Swapping side chains on a minibinder for a bacterial SCP2 protein

The target was a bacterial SCP2 domain-containing protein, possibly just one domain of the full chain. Its sequence: MKYTTIALAALAVLASTAHAAPAMMSAEWTAQACDAWNKDATLTTGLADSWIKNDKDRGYKIIHLYRTDCGEETQTELKLVAKDGKAMCVYGGAVKNAKMDHDVDYTMHATTERWNEMGAGEYGPMKAMMFGRLKFTGPKMEAMGVMGPFEAFLRLPGKIAGDKACPAK

The binder was a 73-residue minibinder with three helices. Its starting sequence: NALTEEEAEKLFEKAEKKNQKKLRKKKGVDEKERKKLFKKYRKGFDKYVKKHGLEKYEENLDAFVEYMLSVAL

Backbone model:
């Protein structure tokens, strides 16, 4: 007598290997921020005149970043140079320059929530500084003179996938 | 510490709008006049923060006044 063959279609659930986003402001995240800096004309051209040249003749400026809620020991580094008439990022990653000169360099921090708000463009640099949502050590008058580029910089966390876990110390 | 952050923001936005309107009317501001304007508005904000209980924001007033001048001039 007839047999009934039931073909079970195996549904291969494609588990997309979620590439775990690097922790926000980790070394890997900051390397991606360096690449994103170089693709942003507001940053590269907007900082090319006086901002990048105010470097005490060192040939570079340094920005350190951290999420306040993860602790300052989790900070990472961007190194900026004048190159081909633009302000270019040449390094993003773990801190290499432990000795900052805050007459020309920046250490910037905000809580994770505030970095996300700034990255989403919920407010600009002036409100962020005025009401303590962004804190930094560095030449504040210089920073306020480049508000367009400063806003573009604060938008970077909204352009780079970053996990909420704190980065390695 | 009498004001909420929201109340403080509104007071600074009000002062910013008023001062920006005045500053935008100025033409041909050279470096010497710009320095005079900075001193004028910076001193005005010392009075403003005292009047409104905004002294916790005093450390930010230099940057705030520079911002206002940079946008308007």
């Amino acid at each position: 007598m007839k047999y009934t063959t039931i073909a079970l279609a195996a549904l291969a659930v494609l588990a997309s290997t979620a590439h775990a986003a690097p922790a926000m402001m980790s070394a890997e995240w900051t390397a991606q921020a360096c690449d994103a800096w170089n693709k942003d004309a507001t940053l590269t051209t907007g900082l090319a005149d006086s901002w990048i040249k105010n470097d005490k003749d060192r040939g570079y400026k340094i920005i350190h970043l951290y999420r306040t809620d993860c602790g300052e020991e989790t900070q990472t580094e961007l190194k900026l140079v004048a190159k081909d008439g633009k302000a270019m990022c040449v390094y993003g990653g773990a801190v290499k320059n432990a000795k900052m000169d805050h007459d020309v360099d920046y250490t910037m921090h905000a809580t994770t929530e505030r970095w996300n708000e700034m990255g989403a463009g919920e407010y600009g640099p002036m409100k962020a500084m005025m009401f303590g949502r962004l804190k930094f050590t560095g030449p504040k008058m210089e920073a306020m003179g480049v508000m367009g580029p400063f806003e573009a910089f604060l938008r970077l966390p909204g352009k780079i996938a970053g996990d909420k876990a704190c980065p390695a110390k | 510490n009498a004001l909420t952050e929201e109340e403080a923001e509104k007071l600074f936005e009000k002062a910013e709008k008023k001062n920006q309107k005045k500053l935008r009317k100025k033409k041909g501001v050279d470096e010497k006049e710009r320095k005079k304007l900075f001193k004028k508005y910076r001193k005005g904000f010392d009075k403003y923060v005292k009047k409104h209980g905004l002294e916790k924001y005093e450390e930010n007033l230099d940057a705030f006044v520079e911002y206002m001048l940079s946008v308007a001039l």

The site was a mostly helical patch where the target's oily M126, M129, M130, F131, M141 and M144 lay among positively charged K127, R133, K135 and K140. Every residue numbered above 100 here belongs to the target. All structures and effects on binding were computational predictions, and none was measured. Each mutant was built on and compared with the best design so far, called the template.

The first mutant was F12S + N60H, and predicted binding went down sharply. In the template, F12 on helix 1 rested against target M130 and F131, while N60 on helix 3 touched M130 and hydrogen-bonded to its backbone. The mutant could not be placed reliably on the target, and this pair alone could not show which swap was responsible.

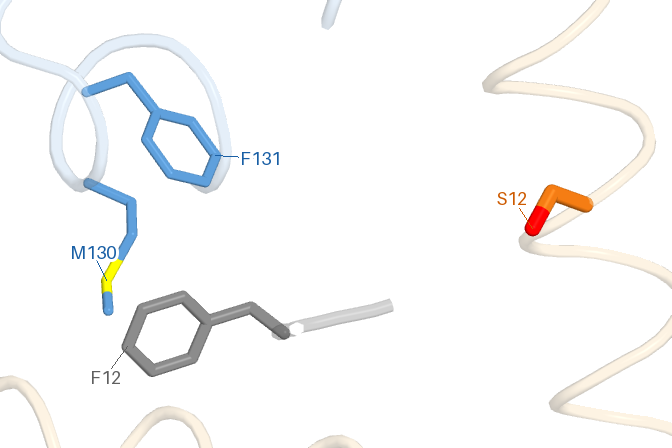
F12S overlaid on the earlier pose, with the old side chain gray, the new one orange, and target M130 and F131 blue. Dashes in these pictures mark polar contacts in a single prediction; only those that persist from model to model count as bonds in the text.

The N60M mutant showed greatly reduced binding in the prediction, with no dependable pose. A methionine side chain cannot donate asparagine's hydrogen bond to the M130 backbone, and the position may have needed something polar.

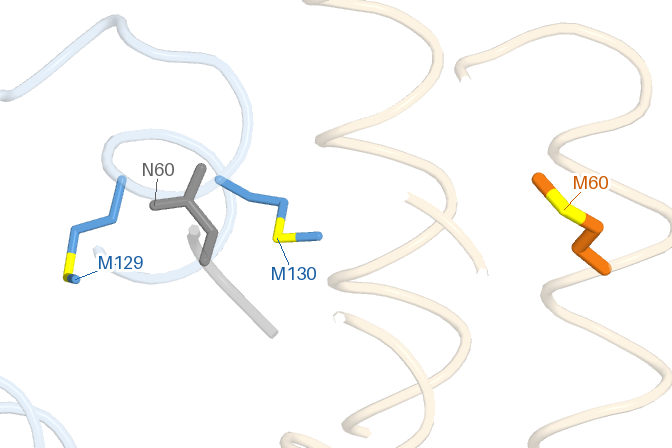
N60M overlaid on the earlier pose, beside target M129 and M130.

I'd call N60H on its own a winner for predicted binding, and it became the template. Histidine kept the contact with M130 but not the hydrogen bond, so that bond was dispensable, though the contacts did not explain the gain. This also pointed to F12S as the problem in the first mutant.

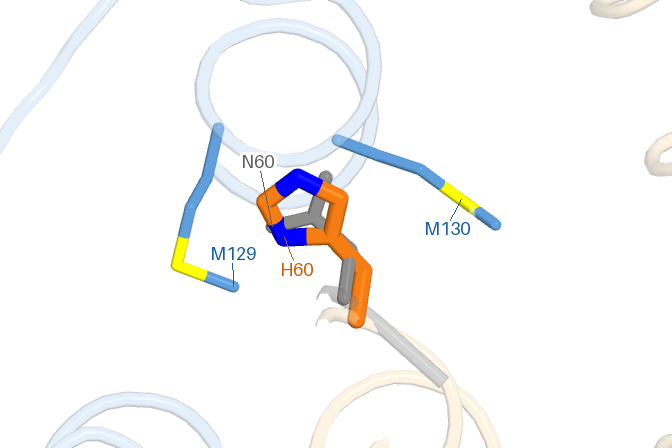
N60H beside target M129 and M130.

The H60N + L61A pair greatly reduced predicted affinity and left the pose uncertain. On helix 3, H60 had leaned on target M130, which L61 only grazed. Undoing the previous gain probably cost something, and trimming the leucine may also have weakened the binder's own packing.

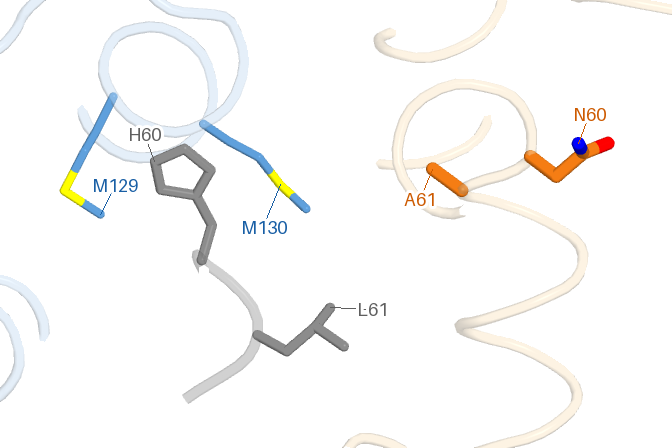
H60N + L61A overlaid on the earlier pose, near target M129 and M130.

Modeled next was E5L + F64L, which appeared to leave binding about the same. On helix 1, L5 still touched target F131 but lost E5's salt bridge to R133. On helix 3, L64 covered M126 and M130 as phenylalanine had. New contacts from binder D62 to M141 and E66 to M144 may have offset the loss. Neither swap was kept.

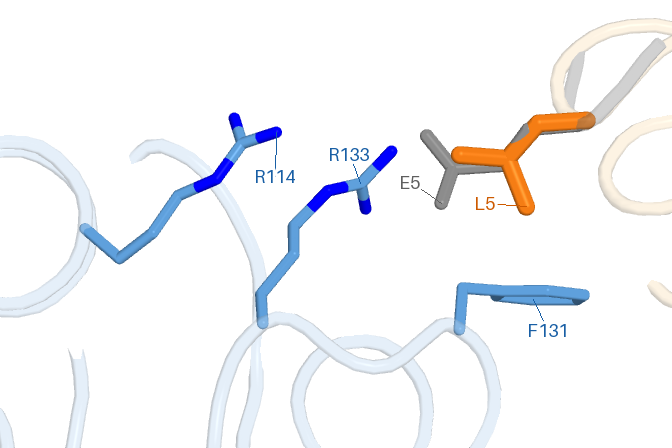
E5L with target R114, F131 and R133.

Predicted binding, given F12N + F64L, dropped steeply, and no clear pose emerged. Both phenylalanines had pressed on target M130, with F12 also reaching F131 and F64 reaching M126. Since L64 had just been tolerated, the likelier culprit was the small, polar asparagine facing an oily surface.

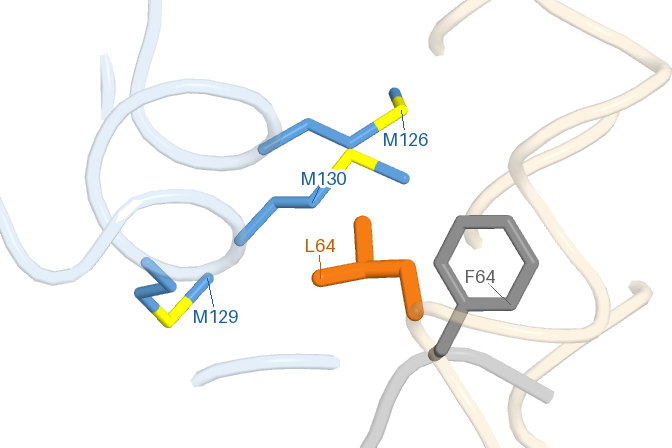
F64L with target M126, M129 and M130.

With D62I, computed binding went far down. D62 on helix 3 had only brushed target M141, so its contacts did not explain why the mutant lacked a reliable pose.

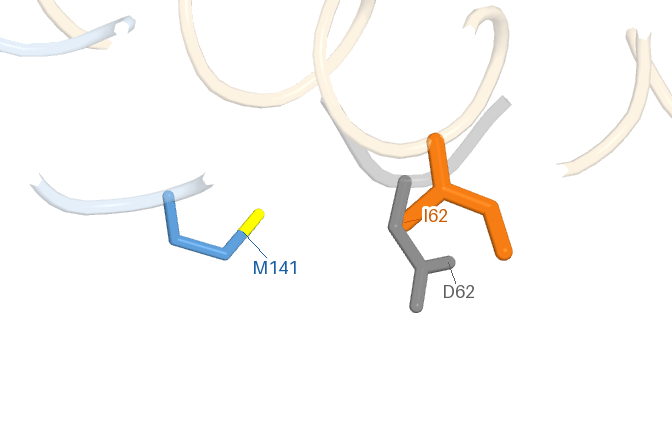
D62I overlaid on the earlier pose, near target M141.

The Y57M + S70H mutant showed much weaker predicted binding and could not be positioned with confidence. Y57, in a binder loop, had lain against target M130 and F131, while S70 on helix 3 skimmed M144 and G145. Losing the aromatic ring or crowding the helix with histidine could each have hurt.

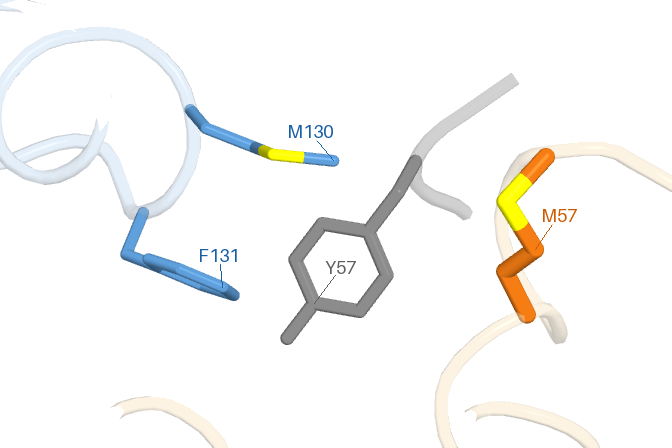
Y57M overlaid on the earlier pose, with target M130 and F131.

I'd call K56I + E66Q a big winner for predicted binding, and both swaps entered the template. Loop residue K56 had made no lasting contact, whereas I56 settled against target M130 and F131, a natural match for a branched hydrocarbon. Q66 on helix 3 touched M141 as glutamate had. The pose also shifted: binder E5 left F131, and Y57 traded its packing on M130 and F131 for G132 and K135, adding a backbone-to-backbone hydrogen bond with M130. Isoleucine offered a tempting explanation, but neither swap was tested alone.

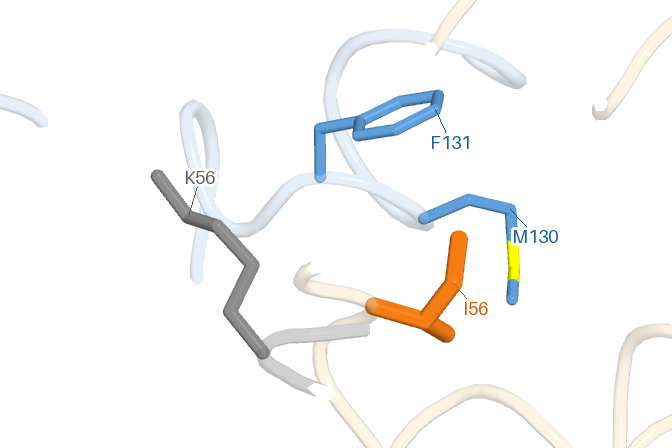
K56I with target M130 and F131, the old binder overlaid on the new pose.

The V49F + H60N pair greatly enhanced predicted affinity and was carried forward. In the shifted pose, H60 had touched target M129 and K140 and hydrogen-bonded to the M129 backbone. N60 kept that bond and added one to K140, so an amide, able to both donate and accept, may have suited these new surroundings. Position 49 on helix 2 had no consistent target contact before or after, though an indirect contribution remained possible.

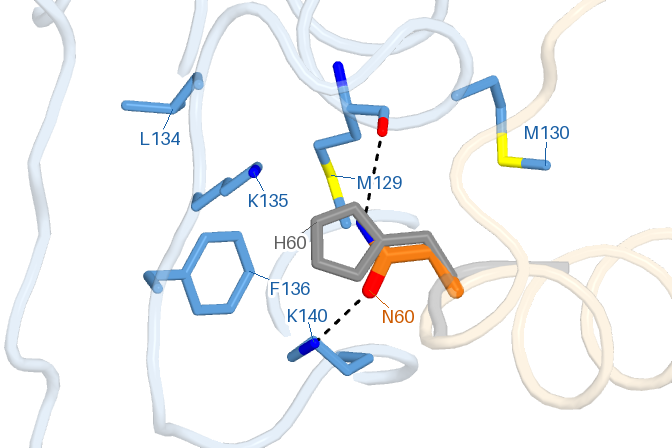
H60N among target residues including M129, M130, K135 and K140.

Next came A63R + F64V, which appeared to impair modeled binding severely, leaving no trustworthy pose. On helix 3, A63 had nestled against target K140 and M144, and F64 had spanned M126, M130 and M144. Arginine plausibly brought bulk and repulsion next to the lysine, while valine may have been too short to cover the methionines.

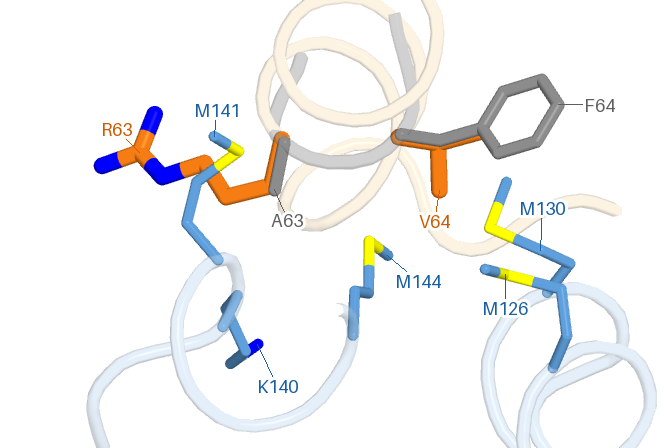
A63R + F64V overlaid on the earlier pose, with target M126, M130, K140, M141 and M144.

Expected binding, given K50R + Y57S, fell a long way. Position 50 on helix 2 had no stable hold on the target either way. S57 lost tyrosine's contacts with G132 and K135 along with the backbone bond to M130, suggesting that the ring had held the loop in place. Binder A8 and I56 also left F131, and new contacts elsewhere did not compensate.

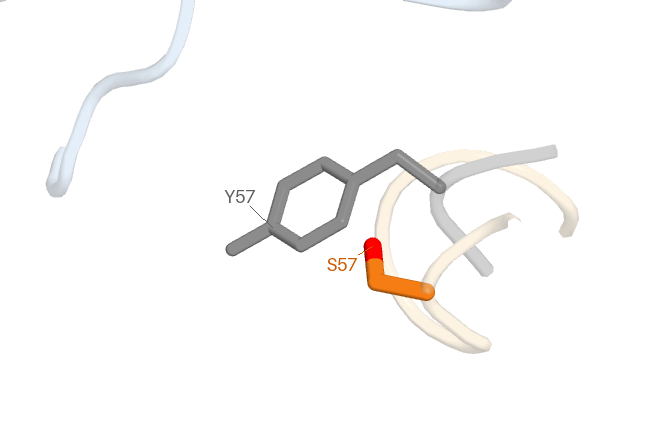
Y57S, with the old binder overlaid on the new pose and no target residue near enough to draw.

For E13Q + E59D, predicted binding went down heavily. E13 on helix 1 had formed a salt bridge with target K127, and neutral glutamine lost touch with it. Position 59 on helix 3 only grazed K140 in both designs. The loop also lost its I56 contact with F131 and its Y57 backbone bond. The missing charge seemed the likelier cause, though it was not isolated.

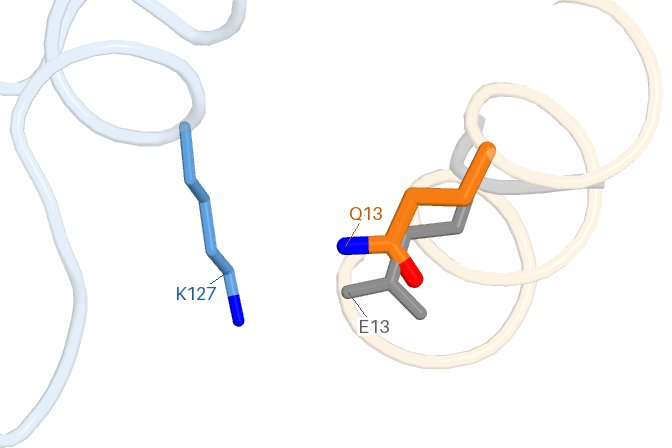
E13Q beside target K127.

The F12Y mutant showed far poorer predicted binding. Tyrosine still met target M130 and F131 but lost M126, while binder E9 lost its salt bridge to K127 and I56 slipped off M130. The added hydroxyl probably fitted badly in this oily patch and disturbed its neighbors.

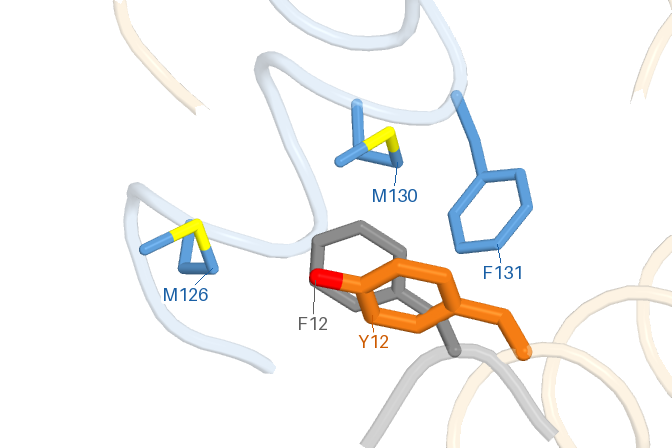
F12Y with target M126, M130 and F131.

I'd call E59A + F64W roughly neutral for predicted binding, and the template stayed. W64 covered target M126, M130 and M144 as F64 had, although binder A63 lost M144, and A59 remained at the fringe of K140. The flexible methionines apparently made room for a larger ring.

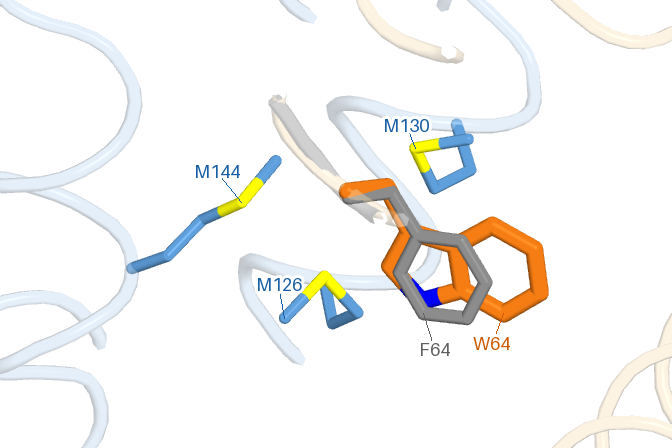
F64W with target M126, M130 and M144.

The I56E + Y57F pair cut predicted affinity sharply. E56 gave up isoleucine's grip on target M130 and F131, echoing the earlier lysine and suggesting that charge did not suit this spot. F57 moved onto those two residues and kept G132, but lost K135 and the backbone bond.

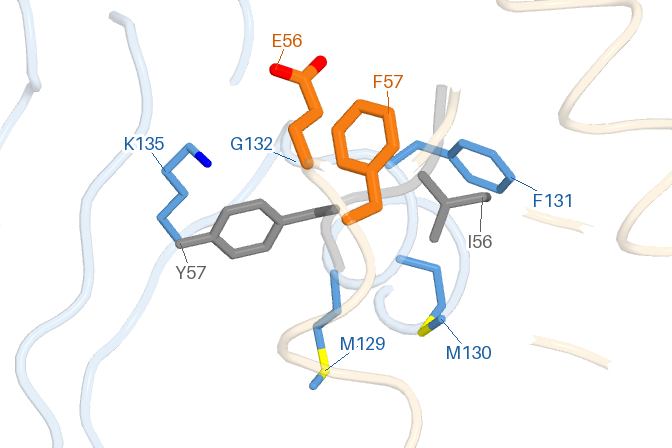
I56E + Y57F with target M129, M130, F131, G132 and K135.

When E9Q + Y57Q was modeled, it appeared to impair binding badly. E9 on helix 1 had formed salt bridges with target K127 and R133, but Q9 kept only the F131 contact. Q57 lost tyrosine's contacts and merely brushed K140, while I56 left F131. The lost charge, the lost ring or both could have been responsible.

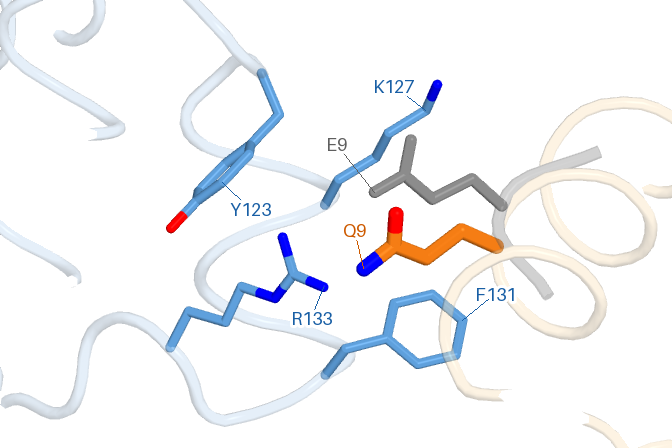
E9Q with target Y123, K127, F131 and R133.

Predicted binding, given F12I, dropped by a large margin. Isoleucine retained target F131 but lost M126 and M130, and gains elsewhere, such as binder F49 reaching M130, did not make up for it. Being hydrophobic was apparently not enough without phenylalanine's shape and reach.

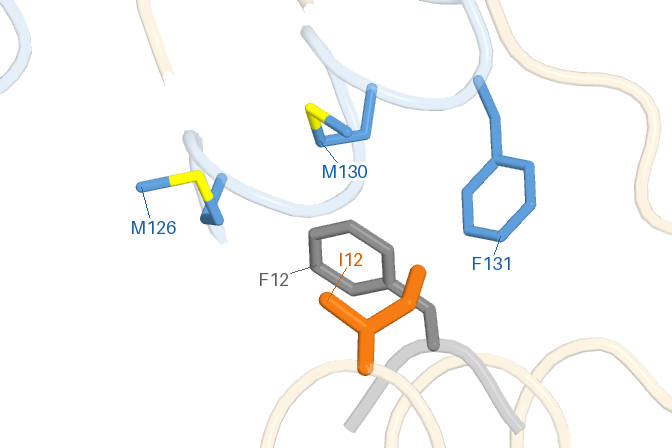
F12I with target M126, M130 and F131.

The best design overall was the start plus V49F + K56I + E66Q, with position 60 back at asparagine. It was predicted to bind far better than the start, through a confidently modeled interface. Its sequence: NALTEEEAEKLFEKAEKKNQKKLRKKKGVDEKERKKLFKKYRKGFDKYFKKHGLEIYEENLDAFVQYMLSVAL

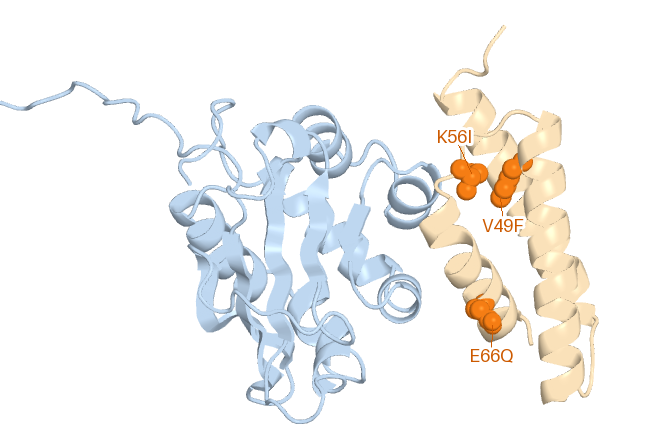
The whole final complex, with the target pale blue, the binder pale orange and side chains that differ from the start as orange spheres.

For this target, the predictions favored hydrophobic cover over M126, M130, F131 and M144. On the binder, that meant phenylalanine specifically at 12, isoleucine at 56, Y67 against the methionines and a sizable hydrophobe at 64, where leucine and tryptophan were tolerated in paired swaps. Around that core they favored glutamates at 9 and 13 facing the target's K127 and R133 patch, tyrosine at 57, a small residue at 63 and a hydrogen-bonding side chain at 60, whose best identity seemed to depend on the pose.

The predictions argued most directly against replacing F12, or putting methionine at 60 or isoleucine at 62. With less certainty, because the swaps came in pairs, they also argued against neutralizing E9 or E13, placing a charge at 56, replacing Y57, putting arginine at 63, or shrinking L61 to alanine or F64 to valine.